# Tuning a nanobody against an acyl carrier protein

The starting design is a 112-residue nanobody facing an acyl carrier protein from Actinomycetes. All structures and binding outcomes here are computer predictions, not measurements.

Target: MTTEGIIEILTDMGVATDDIDDSSSMRETLGLDSTEMVELRLEIKEKYGVVLDFAAQPDFTVGELAALVSSGHTVRAE

Starting nanobody: EVQLVESGGGLVQAGGSLRLSCVASGITLENEVLAWYRQPPGNERDWVATIYDEITYYADSVKGRFTVSRDNAKNTLYLQMNSLEPEDTATYYCWDLIAGIWGQGTLVTVSS

The predicted pose of the binder on its target:
């Protein structure tokens, strides 16, 4: 699993992806609103089986998402 | 009881190097998704680097200067920091994204 898969999801959601790098965060850098964050969670779960937990970690970088997807693990609340 | 304990921080002059360690107990790091974060004085925590298996990701500000690695035999996560700048001054934390566990932090001060 690579950052390419994350970028594909973002592109399919209509996010501009021209300047994305590993440090780009979903909320802070890319500006996803609450609705888009929910959509991202659903797309990642659907495509990769990985469930993001925004209560534990409210924002993720492209690099973190790529690592989580590569691991196949579900992020747990503390 | 699961713990992550950082060490290796200290005072270093600009251009210097430090190696941070994060030793885990109560959990095996081998298959975890691990990250380093840092919190500059008076600021929020910023992502630094993430590692899963042999795959690594870095913040732009540290690429080429910092290297994250893991030694499974020692159950330890490392951050090798080279070419340090005053902007790197922060408390550095290790974070296990899967277990949801933070370490206590280790302070790095880079003087000009």
């Amino acid at each position: 699993m690579t950052t390419e898969g994350i970028i594909e999801i973002l592109t399919d959601m209509g996010v501009a992806t021209d300047d994305i790098d590993d440090s780009s965060s979903m909320r802070e850098t890319l500006g996803l609103d609450s609705t888009e964050m929910v959509e991202l969670r659903l797309e990642i779960k659907e495509k990769y089986g990985v469930v993001l937990d925004f209560a534990a970690q409210p924002d993720f970088t492209v690099g973190e998402l790529a690592a989580l997807v590569s691991s196949g693990h579900t992020v747990r609340a503390e | 009881e699961v713990q992550l304990v950082e060490s290796g921080g200290g005072l270093v002059q600009a251009g210097g190097s430090l190696r941070l360690s994060c030793v885990a107990s109560g959990i095996t790091l081998e298959n975890e998704v691990l990250a380093w974060y840092r919190q500059p004085p008076g600021n929020e925590r910023d992502w630094v680097a993430t590692i899963y298996d042999e795959i690594t990701y870095y913040a732009d500000s540290v690429k080429g200067r910092f290297t994250v690695s893991r030694d499974n035999a020692k159950n330890t996560l490392y951050l090798q920091m080279n070419s340090l700048e005053p902007e790197d001054t922060a408390t550095y934390y290790c974070w296990d994204l899967i277990a949801g566990i933070w370490g206590q932090g280790t302070l790095v001060t880079v003087s000009s």

Numbering is sequential along each chain, not an antibody scheme. Swaps always refer to the binder.

The binder lies across the target helix running from Gly63 to Ser71. Framework Tyr37 hydrogen-bonds to target Glu64 and Gln57, while Trp47 rests on Glu64 and neighboring loops. Val33 in CDR1 and Thr50, Tyr52 and Tyr57 in CDR2 line the helix. In CDR3, Trp95, Leu97 and Ile98 meet target Gln57, Leu68 and His73, respectively.

## Round 1: N31E, T50V, A99I

Problem: Is the binder predicted to bind better with these swaps?

Solution: Yes, better. Thr50 packs only against target Glu64, whereas Val50 also covers Gly63 and Ala67. Trading a hydroxyl for a methyl plausibly suits that small, nonpolar patch. Glu31 in CDR1 adds a backbone hydrogen bond to target His73, and CDR3 position 99 still makes no lasting contact. No swap is tested alone, and all three carry forward.

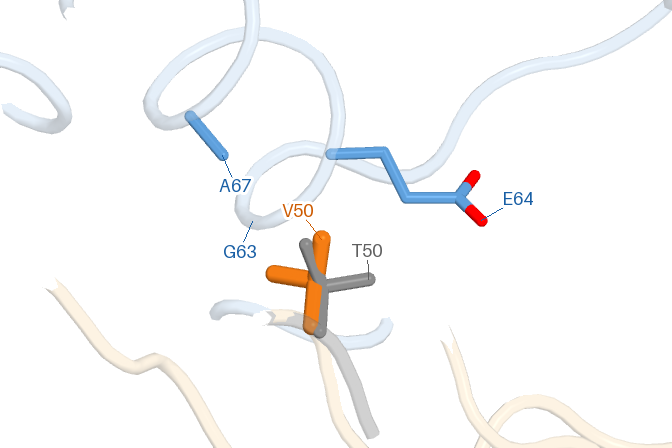
T50V beside target Gly63, Glu64 and Ala67, with the old side chain gray, the new one orange and target residues blue. In every panel, a dashed line is a polar contact in that particular model; the text counts only contacts that most of the models share.

## Round 2: A35S, G100N

Problem: True or false: compared with the best design so far, these swaps change predicted binding very little.

Solution: False; it improves. Ala35 in CDR1 only grazes target Glu64, but serine's hydroxyl hydrogen-bonds to that carboxylate while adding little bulk. Asn100 in CDR3 merely brushes target Pro58. Trp95 trades target Gln57 for packing on Pro58, Phe60 and Glu64. Both swaps are kept.

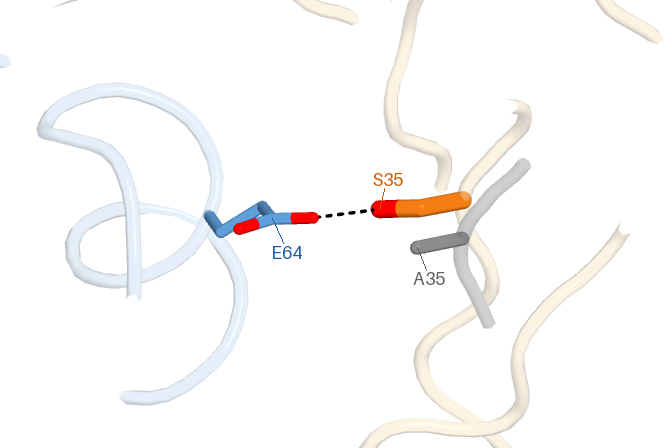
A35S beside target Glu64.

## Round 3: I55E, N100K

Problem: Should I prioritize these swaps when choosing which binders to make?

Solution: No; predicted binding falls. Glu55 in CDR2 hydrogen-bonds to target Thr2 and Ser70, and Lys100 forms a salt bridge with target Asp53. However, Trp95 loses its packing on target Pro58, Phe60 and Glu64, which may outweigh the new polar contacts. Neither swap is kept.

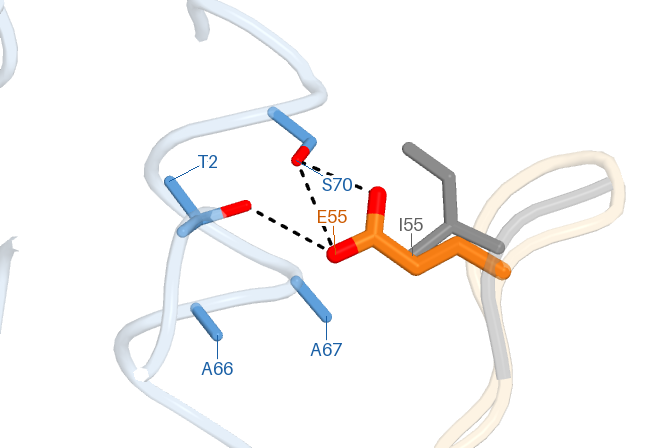
I55E with target Thr2, Ala66, Ala67 and Ser70.

## Round 4: T28S, I55D, I98L

Problem: Does the model expect better binding with these swaps?

Solution: Yes, better. Where Ile55 hardly reaches target Ser70, the short carboxylate of Asp55 hydrogen-bonds to it, a plausible source of the gain. Leu98 packs on target His73 as isoleucine does, and position 28 stays off the interface. The improvement comes despite CDR3 losing packing on target Pro58 and Phe60. All three swaps join the best design so far.

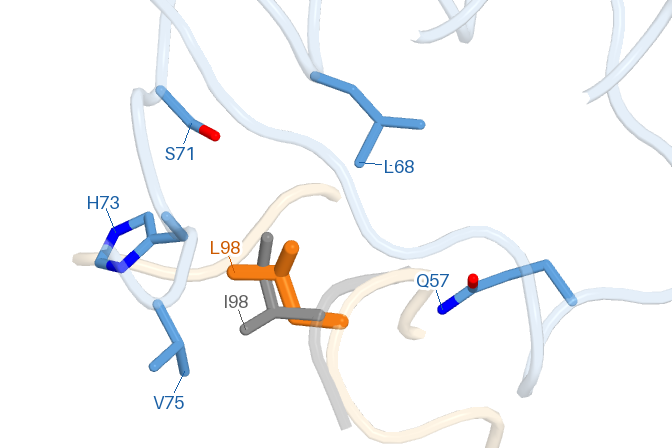
I98L with target Gln57, Leu68, Ser71, His73 and Val75.

## Round 5: V50I, Y57I, Y58F

Problem: True or false: these swaps make little difference to predicted binding.

Solution: False; it deteriorates sharply. Tyr57 spreads over target Thr3, Gly63, Ala66 and Ala67 and hydrogen-bonds to the Met1 backbone. Ile57 reaches only target Met1 and Asp22, so losing the ring's coverage is a likely cost. Ile50 retains valine's contacts, Phe58 makes no steady ones, and Asp55 lets go of target Ser70. The swaps are dropped.

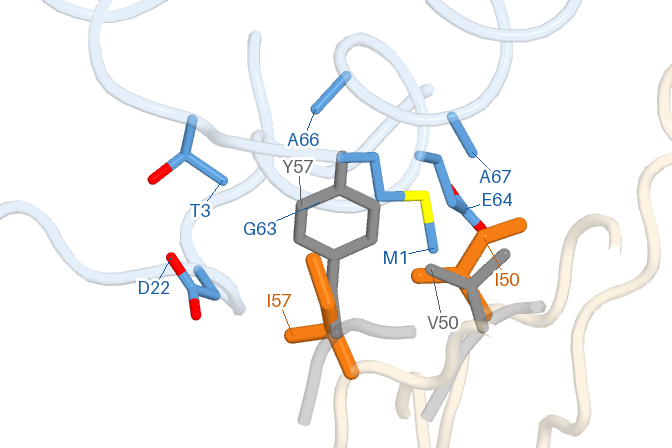
Y57I and V50I with target Met1, Asp22, Gly63, Glu64 and Ala67.

## Round 6: S35A, V50T, D55I

Problem: Do these swaps deserve priority?

Solution: No; predicted binding falls steeply, and the model cannot place the binder with confidence. The swaps remove the groups that hydrogen-bond to target Glu64 and Ser70 and make position 50 more polar. Yet the starting design docks with these same residues, so their effect seems to depend on context. None is kept.

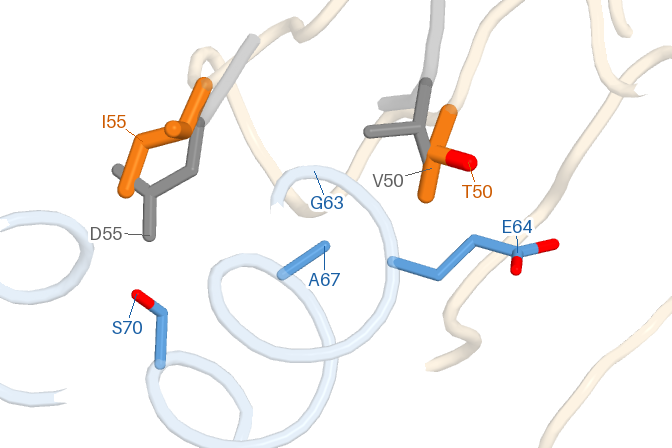
V50T and D55I with target Gly63, Glu64, Ala67 and Ser70.

## Round 7: V50T, D55L, N100L

Problem: Is binding predicted to be better with these swaps?

Solution: No, worse. Thr50 loses target Ala67, and Leu55 cannot hydrogen-bond to Ser70. In the best design so far, Asn100 hydrogen-bonds to the backbone of target Ala56; Leu100 packs on Ala56 and Val75 instead. Trp95 also leaves target Glu64. Any of these losses could matter, and the swaps are discarded.

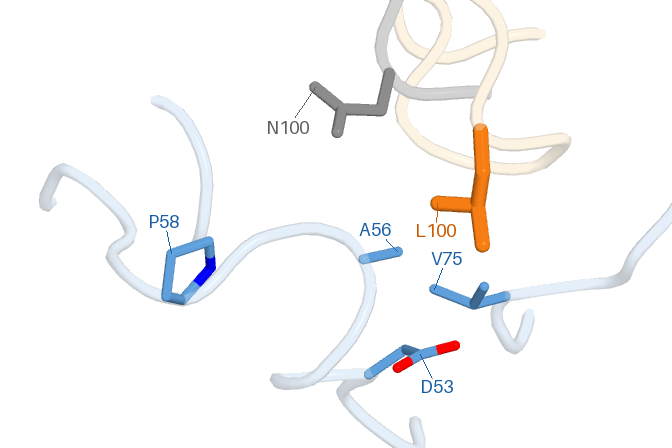
N100L with target Asp53, Ala56, Pro58 and Val75.

## Round 8: L98I, N100R

Problem: True or false: predicted binding hardly moves with these swaps.

Solution: False; it becomes much worse. Ile98 still packs on target His73. The long Arg100 trades asparagine's hydrogen bond to the target Ala56 backbone for one to the Arg76 backbone, and Trp95 again loses Glu64. These modest changes do not fully explain so large a drop. Neither swap stays.

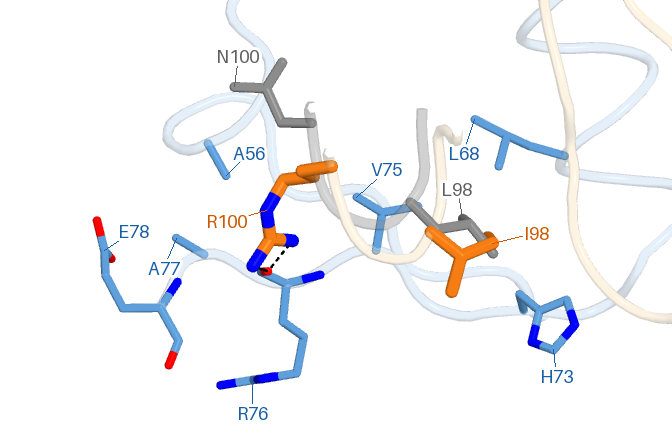
N100R and L98I with target Ala56, Leu68, His73 and Arg76.

## Round 9: Y52W, L98F, N100H

Problem: Should a binder with these swaps be made first?

Solution: No; expected binding falls a long way. Trp52 keeps tyrosine's packing on target Ser70 and Ser71, adding Ala67 and a hydrogen bond to the Ser70 backbone. Phe98 extends to target Leu68 and Arg76. But His100 loses the bond to target Ala56, and Trp95 leaves Glu64. More contact need not mean a better fit. The swaps are set aside.

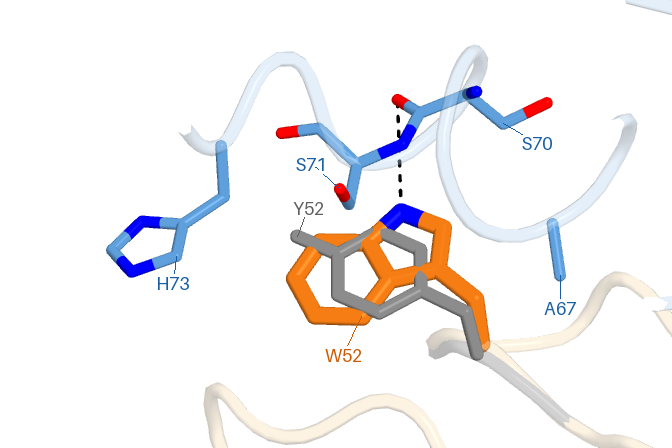
Y52W with target Ala67, Ser70, Ser71 and His73.

## Round 10: Y52T, Y58D, L98F

Problem: Do these swaps give better predicted binding?

Solution: No, far worse. The smaller Thr52 touches target Ala67 and Ser71 but loses Ser70. Phe98 leaves target His73 for Phe54, Leu68 and Thr74. Asp58 puts a negative charge near target Asp22, though contact is marginal. Tyr57 and Asn100 both lose their hydrogen bonds to the target backbone, suggesting a wider disturbance. Nothing carries forward.

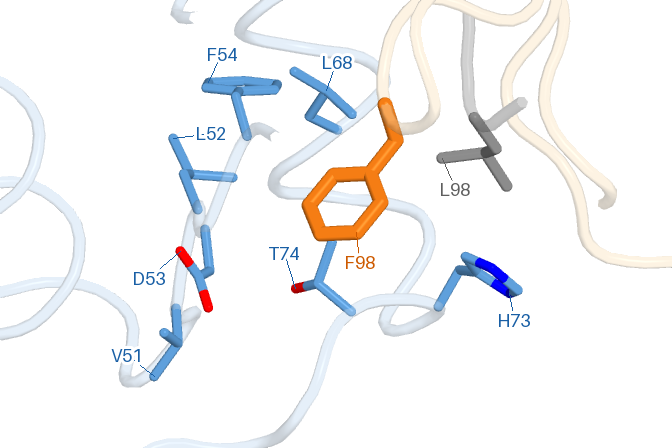
L98F with target Phe54, Leu68, His73 and Thr74.

## Round 11: W95R, L97Q, L98Q

Problem: True or false: these swaps leave predicted binding nearly unchanged.

Solution: False; it deteriorates greatly. Arg95 hydrogen-bonds to target Gln57 but lacks tryptophan's packing on Gln57 and Glu64. Gln97 stays against target Glu64 and Leu68 yet loses its backbone hydrogen bond to Gln57, and Gln98 slips off His73. Polar side chains probably cover this partly nonpolar surface poorly. The swaps are dropped.

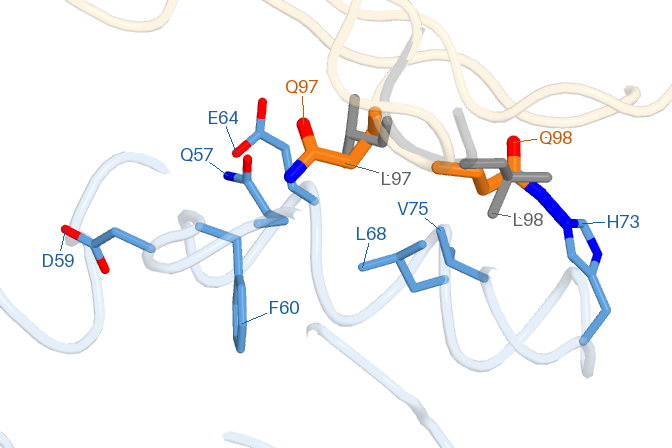
L97Q and L98Q with target Gln57, Phe60, Glu64, Leu68 and His73.

## Round 12: V50T, Y52W, D55K

Problem: Should I put these swaps high on my list?

Solution: No; predicted binding falls sharply, with no reliable docking arrangement to inspect. All three alter the CDR2 face that lies on target Glu64, Ala67, Ser70 and Ser71, adding polarity, adding bulk and reversing a charge. Their effects cannot be separated, and none is kept.

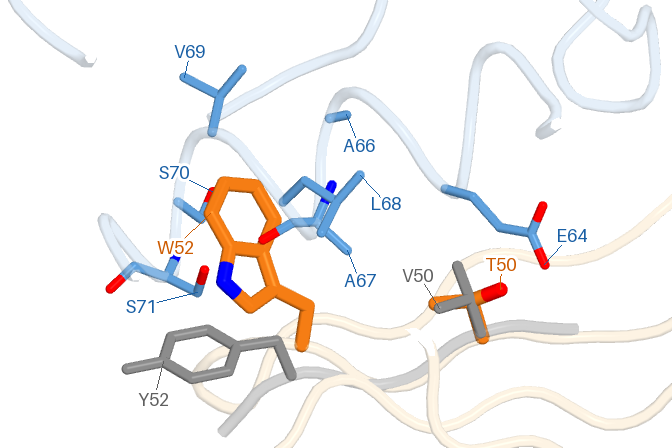
Y52W and V50T with target Glu64, Ala67, Ser70 and Ser71, the variant laid onto the earlier design's pose.

## Round 13: Y57F, L97E

Problem: Is the binder expected to bind better with these swaps?

Solution: No, much worse, and its placement becomes uncertain. Phe57 lacks the hydroxyl that can bond to the target Met1 backbone. Glu97 puts a carboxylate where leucine packs on target Glu64 and Leu68, so repulsion and charge burial are plausible costs. Both swaps are discarded.

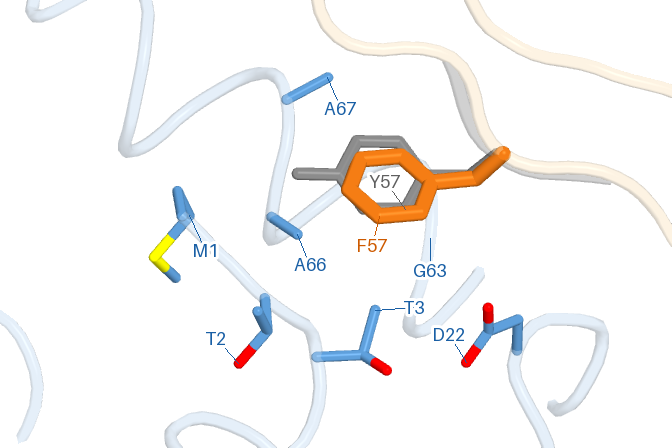
Y57F with target Met1, Thr3, Gly63, Ala66 and Ala67, the variant laid onto the earlier design's pose.

## Round 14: Y57R, L97M, L98F

Problem: True or false: these swaps have little effect on predicted binding.

Solution: False; it deteriorates. The binder shifts, and Arg57 gains a salt bridge with target Asp22 and a hydrogen bond to Thr3 while losing Met1 and Ala67. Met97 and Phe98 move toward target Phe54, giving up their positions' contacts with Glu64 and His73. The new pairings apparently fail to compensate, and the swaps are dropped.

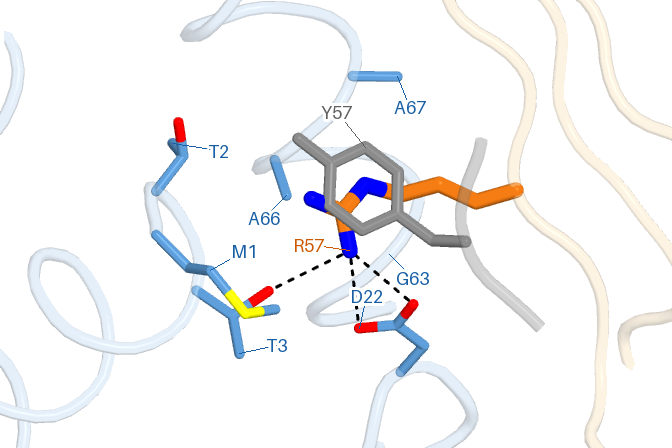
Y57R with target Met1, Thr3, Asp22, Gly63, Ala66 and Ala67.

## Round 15: V50L, Y52V

Problem: Are these swaps worth prioritizing?

Solution: Not particularly; predicted binding is about the same. Leu50 preserves the nonpolar packing on target Glu64 and Ala67. The pose shifts, taking Val52 from target Ser70 and Ser71 to His73. Binder Asp53 gains a hydrogen bond to His73, perhaps offsetting the one Asp55 loses to Ser70. The best design so far stands.

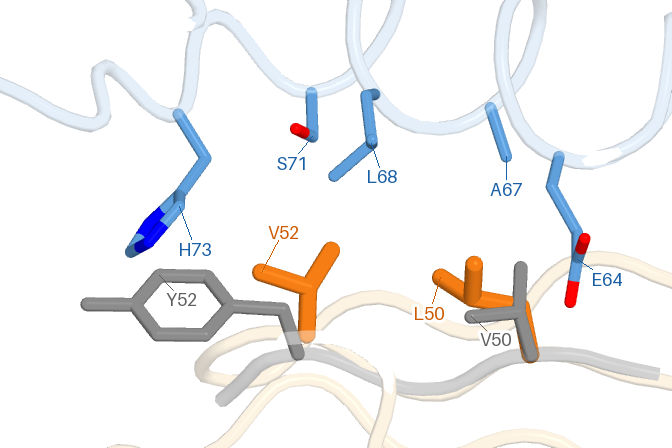
Y52V and V50L with target Glu64, Ala67, Ser71 and His73, the old binder laid onto the new pose.

## Round 16: V33R, S35W, Y52F

Problem: Does predicted binding improve with these swaps?

Solution: No, it is far worse, and the model settles on no trustworthy pose. Val33 sits against target Ala67 and Ser35 bonds to Glu64, so arginine and tryptophan may simply be too large there. Phe52 removes only a hydroxyl, but is not tested alone. None is kept.

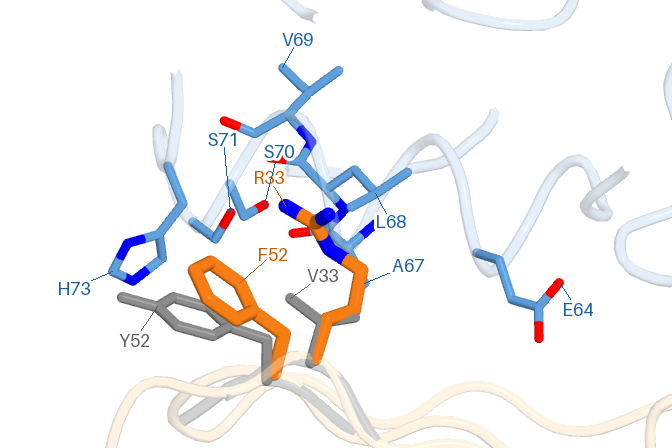
Y52F and V33R with target Glu64, Ala67, Ser70 and Ser71, the variant laid onto the earlier design's pose.

## The resulting design

The best design overall comes from round 4 and carries T28S, N31E, A35S, T50V, I55D, I98L, A99I and G100N. It is predicted to bind far better than the start, with a confidently modelled interface.

Final nanobody: EVQLVESGGGLVQAGGSLRLSCVASGISLEEEVLSWYRQPPGNERDWVAVIYDEDTYYADSVKGRFTVSRDNAKNTLYLQMNSLEPEDTATYYCWDLLINIWGQGTLVTVSS

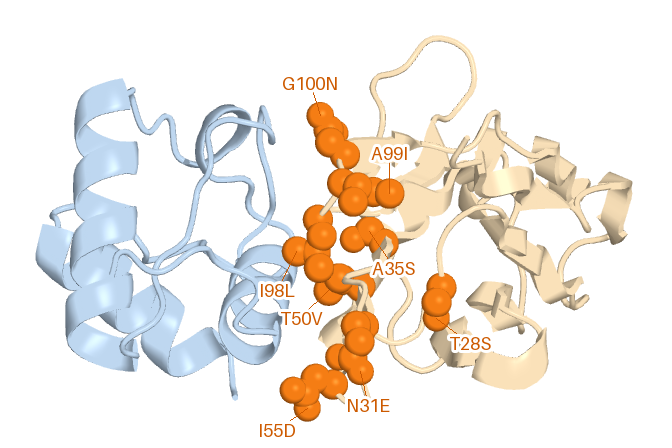
The whole final complex, with the target pale blue, the binder pale orange and side chains that differ from the start as orange spheres.

## What this target wants

The predictions favor close coverage of the target helix from Gly63 to Ser71, although grouped swaps make each position's preference an inference. Target Glu64 is the hub, taking hydrogen bonds from the binder's small Ser35 and from Tyr37, with Trp47 and Trp95 packed against it. Target Ala67 suits nonpolar neighbors: valine at binder position 33, and valine or possibly leucine at 50.

Around that center, the model favors Tyr57 for its ring and hydroxyl, and the short Asp55 for target Ser70. Tyr52 covers target Ser70 and Ser71, though valine is tolerated alongside Leu50. In CDR3, leucines at 97 and 98 cover target Leu68 and His73, and Asn100 bonds to the Ala56 backbone.

The predictions argue against bulk at binder positions 33 and 35, threonine at 50, phenylalanine at 98, polar replacements at 95, 97 and 98, and replacing Tyr57 or Asn100. New salt bridges do not rescue predicted binding in designs that also lose established packing.